The target is a YlxP-like protein.

Target sequence: MVIKGCRVKLRIFSPNSLKEKRRILKSLIQRMQSRFKNVSIAEVGDNDLWQSAIIGMAIVSKDIKYADEVMDKCIDFIDAFGEVEIVEIDVEYI

Starting binder: SDEEEEELFAGAAIFVAEVLASDGDEEVFEEAMERLRQQFPDDEEFFRELERRVRRAMRRRRQ

Predicted complex (target, then binder):
């Protein structure tokens, strides 16, 4: 059993309010949850900051190469989303 | 089956994410594990290993 976790710190481009930041982040997370059904994805930090968010992701698999590939696809999706910028990535095998 | 294993692993990922998001809160851990065991009653050996590894990871984070 392989357990891979990833924390991604994001900068959100110029939201006009905390409400707008939360809308952008919710849209990102919901789209990722729809696309990556085997990955658990949630906001885990900087919840009250306008231009910053931390996303936590987890996958459980029997294949380390598969877990790595899926997690890389999740990161690529975030990078391509267009309304956020990845500032930091921390990866951990549990 | 592959589909049943995928469902088990997806449920386990939700458990891991909930526990990590709570910084290892024991009530969150116990409630999330209970939900997972009720959904997958035939996988106790898997859950014992899952618990052991997640508890170890939480100890490492606190050091």

All structures and binding effects described here come from computation, not measurement.

## Variant 1: A13D/R53L

Binder A13, in helix 1, grazes target N38, S40 and A58–V60. Binder R53, in helix 3, lies against target M1, I3 and I94 and hydrogen-bonds to the backbones of M1 and I94. With A13D/R53L in place, predicted binding is far worse. No reliable pose emerges, but burying a charge at position 13 is a plausible cost.

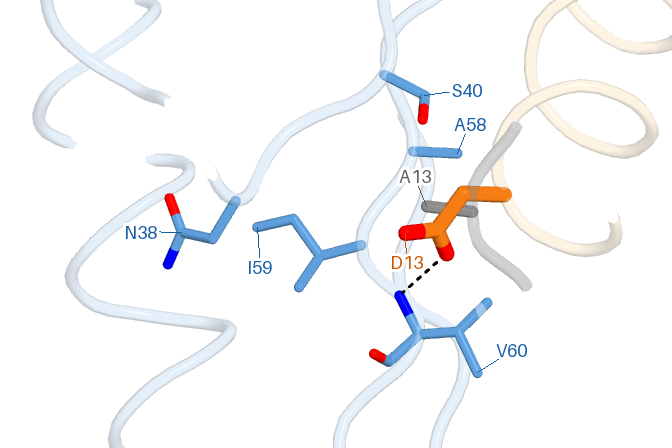
A13D beside target N38, S40 and A58–V60, with the old side chain gray, the new one orange and target residues blue. In every panel, a dashed line is a polar contact in that particular model; the discussion ignores those that don't recur across predictions.

## Variant 2: A13L/L50Y

The starting design remains the baseline. A13 changes again, along with L50, which rests on target M1. The model makes this a much worse binder. It finds no convincing pose, so even an uncharged replacement may crowd position 13.

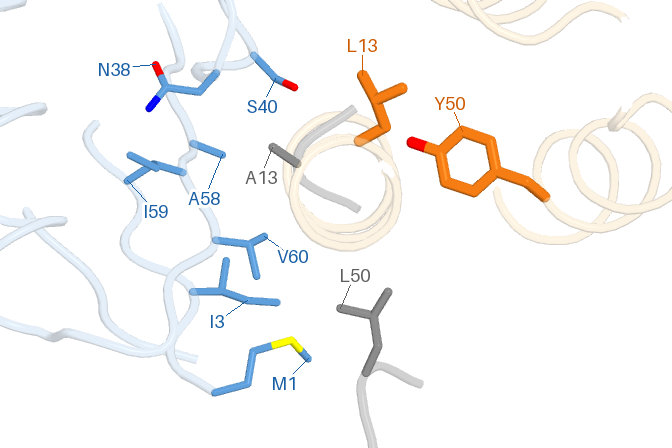
A13L/L50Y with target M1, I3, S40 and A58–V60.

## Variant 3: A12L/A13I

Both A13 and its neighbor A12, which touches target V60, gain bulk. The computed effect is strongly unfavorable. Again the binder cannot be placed with confidence, suggesting that this helix face needs small side chains, although A13 is not tested alone.

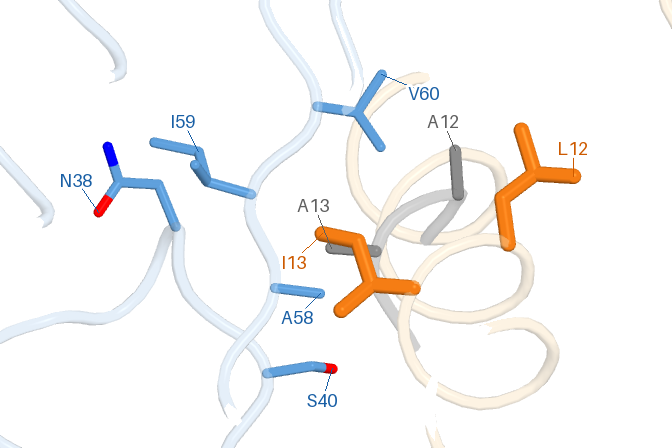
A12L/A13I with target N38, S40 and A58–V60.

## Variant 4: F47L/R61A

In helix 3, F47 has no lasting target contact, while R61 forms a salt bridge with target E92. As a result of F47L/R61A, predicted affinity rises sharply, and this becomes the baseline.

Neither new residue engages the target steadily. In helix 1, however, I14 gains a backbone hydrogen bond to target S40, and A17 meets target I41 and M57. The binder seems to reseat itself, though the contacts do not show which mutation is responsible.

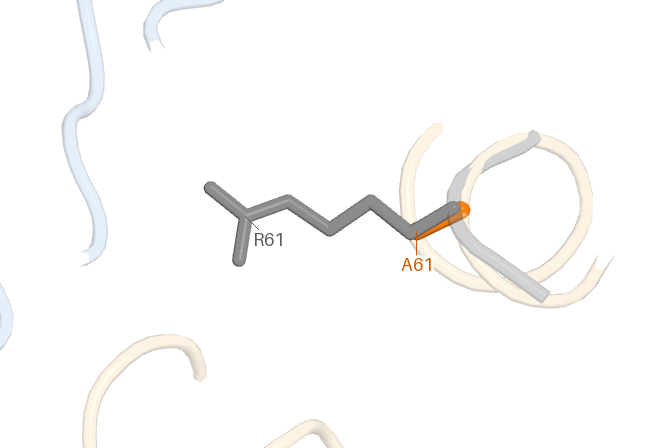
R61A, with the old binder overlaid on the new pose and no target residue close enough to draw.

## Variant 5: A21Y/F46Y

A21, in helix 1, sits against target A42 and E43; F46, in helix 3, meets target M1. What A21Y/F46Y produces is much weaker predicted binding. Y46 keeps its contact, and Y21 reaches target G5–R7, V44, G56 and M57, but I14's bond to target S40 disappears. The ring may lever helix 1 out of position.

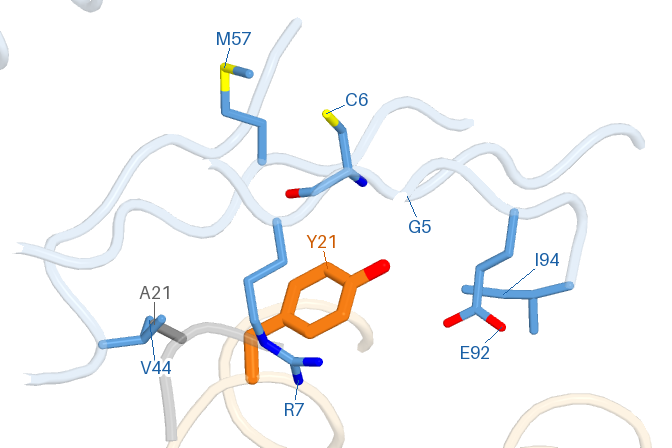
A21Y with target G5–R7, V44 and M57.

## Variant 6: A21D/A57Y

A21 turns acidic, and A57, in helix 3 against target I94, turns aromatic. After these mutations, the binder is expected to bind more loosely. D21 shifts to target V44 and Y57 adds target E92, which apparently does not repay helix 1's lost contacts with target S40 and A58.

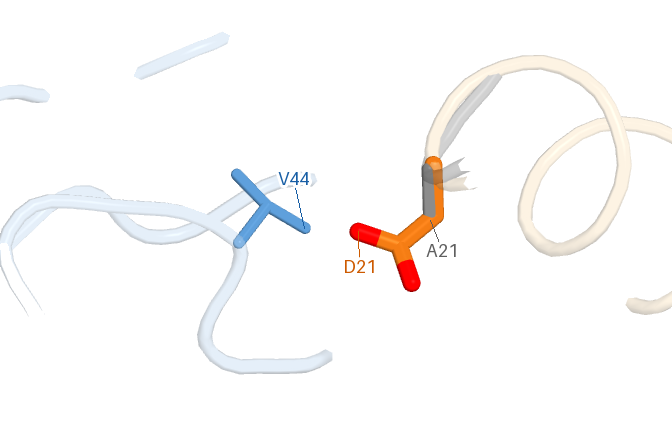
A21D near target V44, with the old binder overlaid on the new pose.

## Variant 7: F9V/D23Y

F9, in helix 1, covers target M1 and V60–K62, while loop residue D23 pairs with the charge of target R7. With F9V/D23Y in place, modelled binding is far worse. V9 retains only target V60, probably being too short to span the patch. Y23 touches target R7 and I54 without a salt bridge.

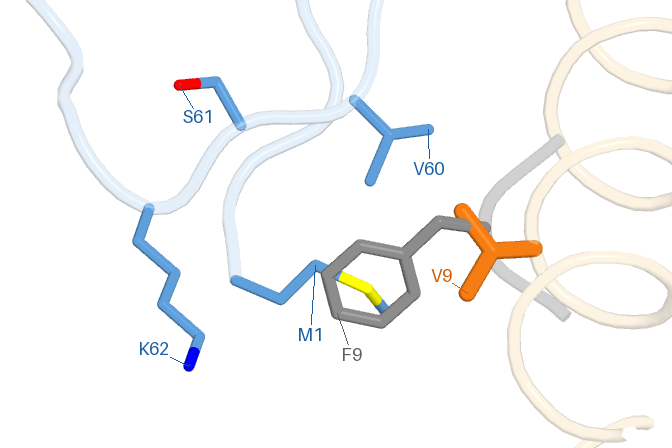
F9V with target M1 and V60–K62.

## Variant 8: L20I/A21N

A21 changes with its neighbor L20, which contacts target G5 and I94 and makes a backbone hydrogen bond to target R7. The prediction is a much poorer binder. I20 only brushes target R7, N21 moves to target V44, and A17 leaves target I41 and M57. Branching near the backbone or added bulk may unseat the helix.

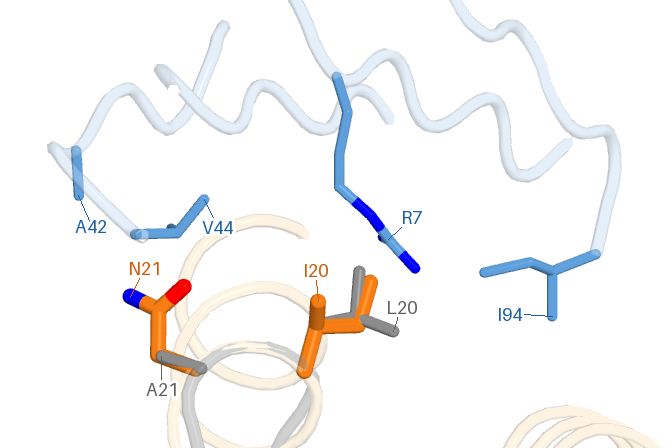
L20I/A21N near target R7, A42, V44 and I94, with the old binder overlaid on the new pose.

## Variant 9: A17S/L20F

A17, nestled against target S40, I41 and M57, gains a hydroxyl, and L20 becomes aromatic. The predicted effect is highly unfavorable. S17 hydrogen-bonds to target S40, but I14's backbone bond there is lost, and F20 keeps only target I94. A new hydrogen bond seemingly cannot offset a poorer fit.

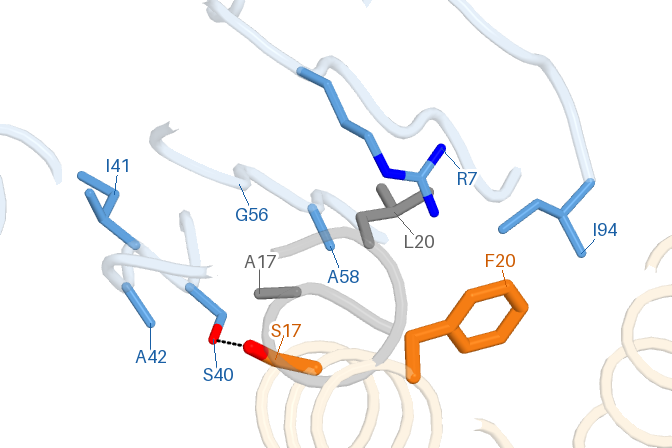
A17S/L20F with target R7, S40–A42 and I94.

## Variant 10: F9E/D23S/F46L

F9 and F46 both meet target M1, F9 also covers target V60–K62, and D23 pairs with target R7. As a result of these mutations, much predicted affinity is lost. With no dependable pose, the cause is uncertain; glutamate probably suits the hydrophobic M1 and V60 surface poorly.

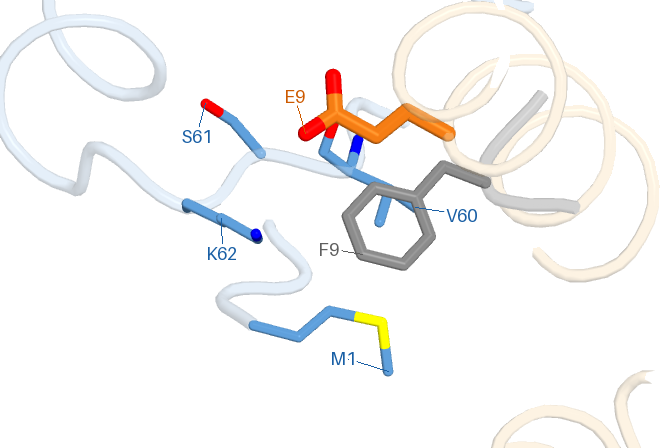
F9E with target M1 and V60–K62.

## Variant 11: A21V/R53I

A21 borders target A42 and E43, while R53 bonds to the target backbone at M1 and I94. What A21V/R53I produces is far weaker computed binding. V21 adds target V44, I55 and G56, but A17 loses target I41, hinting at another helix shift. I53 touches target I94 but cannot replace arginine's hydrogen bonds.

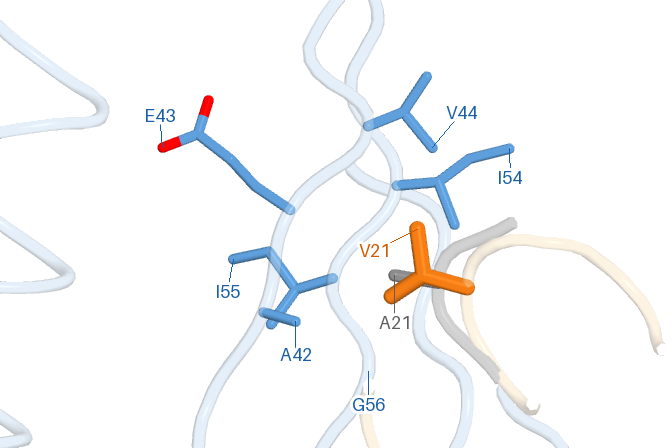
A21V with target A42–V44 and I54–G56.

## Variant 12: E18W/L20D

In helix 1, E18 leans on target A42, and L20 on target G5 and I94. After E18W/L20D, the binder is predicted to bind much more loosely. W18 finds no steady partner, while D20 touches target V44 and forms a salt bridge with target R7. That charge pair appears a poor exchange for nonpolar packing.

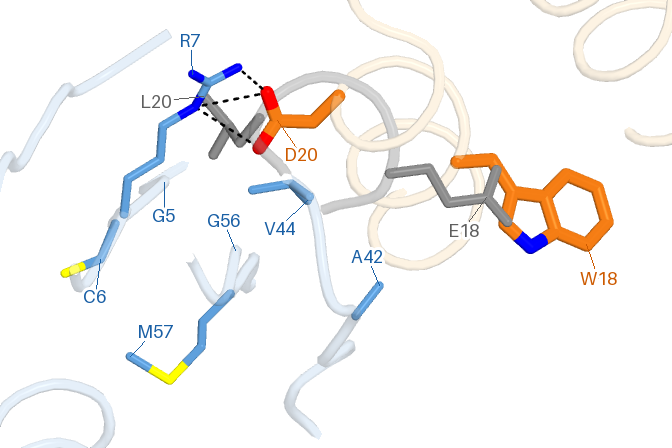
E18W/L20D with target G5–R7, A42 and V44.

## Variant 13: G24Y/E31R/M33F

Loop residue G24 and helix 2 residues E31 and M33 have no persistent target contacts. With these mutations in place, the binder is predicted to bind better and becomes the baseline. Y24 hydrogen-bonds to target E92, while R31 and F33 stay out of the interface. The tyrosine is the likeliest contributor, but its effect is not isolated.

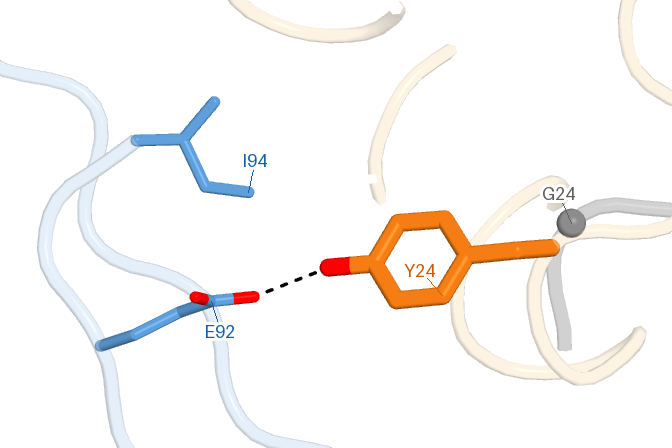
G24Y with target E92 and I94.

## Variant 14: E7A/E34Q/R53H

Binder E7 and E34, in helices 1 and 2, lack steady target contacts; R53 now bonds to target M1 and touches target I94. The model suggests a worse binder. A7 and Q34 remain unengaged, and H53 touches target I3 and bonds to the I94 backbone instead. Helix 1 loses contacts with target S40, so arginine's reach may help orient the binder.

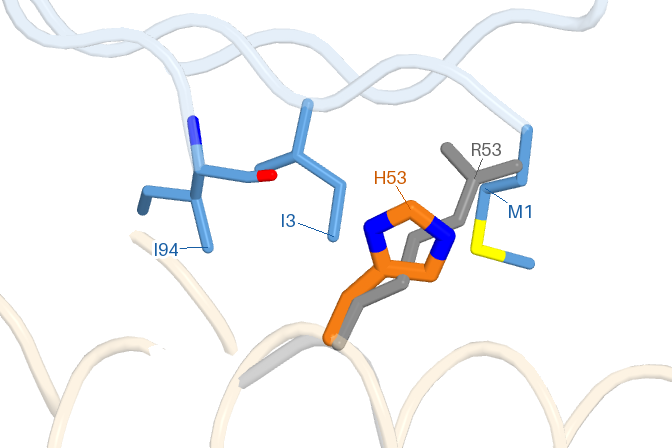
R53H near target M1, I3 and I94, with the old binder overlaid on the new pose.

## Variant 15: I14T/D23G

I14 bonds through its backbone to target S40, and D23 forms the salt bridge with target R7. The computed effect is favorable, and both mutations join the baseline. T14 keeps the backbone bond and adds its own hydroxyl bond to S40. G23 only skims R7, but L20 regains its backbone bond there. These gains may outweigh the lost salt bridge.

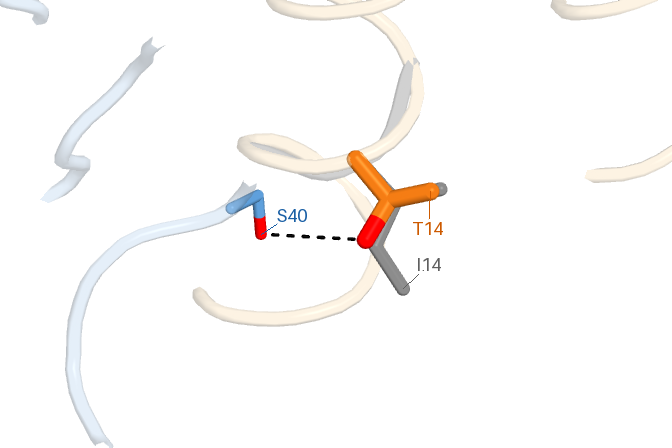
I14T with target S40.

## Variant 16: V16Y/A21W

In helix 1, V16 rests on target I3 and A58, and A21 on target A42. As a result of V16Y/A21W, predicted affinity falls. Y16 adds target I94 and a hydrogen bond to target E92, and W21 reaches target R7, V44 and G56. Yet T14 loses its bonds to target S40, suggesting that the rings displace the helix.

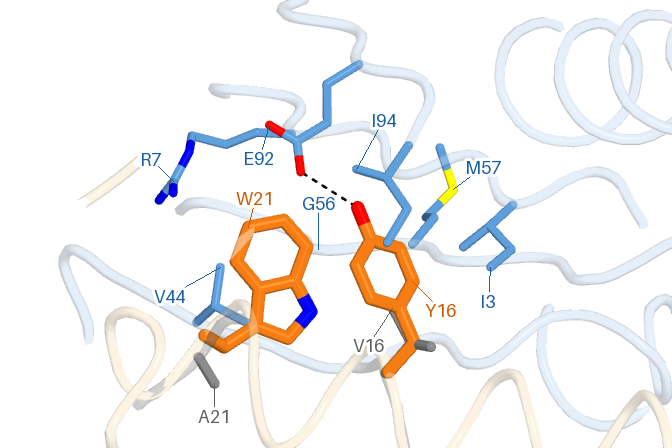
V16Y/A21W near target I3, R7, V44, E92 and I94, with the old binder overlaid on the new pose.

## The final design

The best design is variant 15, which carries I14T/D23G/G24Y/E31R/M33F/F47L/R61A and is predicted to bind far better than the start.

Final binder: SDEEEEELFAGAATFVAEVLASGYDEEVFERAFERLRQQFPDDEEFLRELERRVRRAMRRARQ

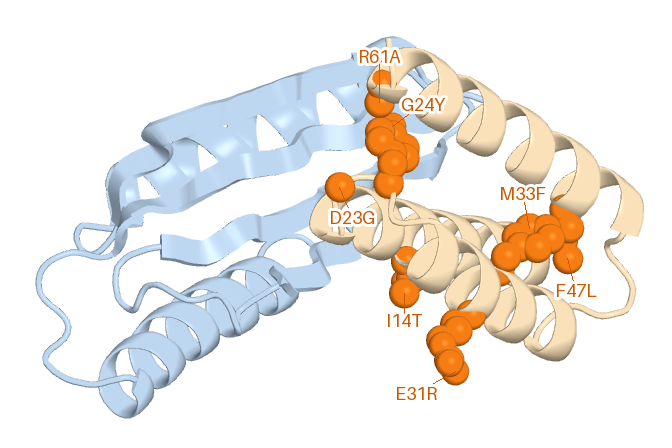
The final complex, with the target pale blue, the binder pale orange and side chains that differ from the start as orange spheres.

The predictions favor a binder whose helix 1 lies close against the target's strands. That means alanine at 13, 17 and 21, facing target S40–A42 and M57–V60. Larger hydrophobic residues belong alongside: F9 on target V60–K62, V16 on target I3 and A58, and L20 on target G5 and I94. The favored polar partners are T14 for target S40, Y24 for target E92, and R53 for the backbone at the target's chain ends. The salt bridges from binder positions 23 and 61 appear dispensable.

Because every variant combines mutations, these preferences are inferences. The predictions argue against enlarging positions 13 or 21, replacing F9, L20 or R53, and gaining new contacts at the expense of the backbone hydrogen bond between binder position 14 and target S40.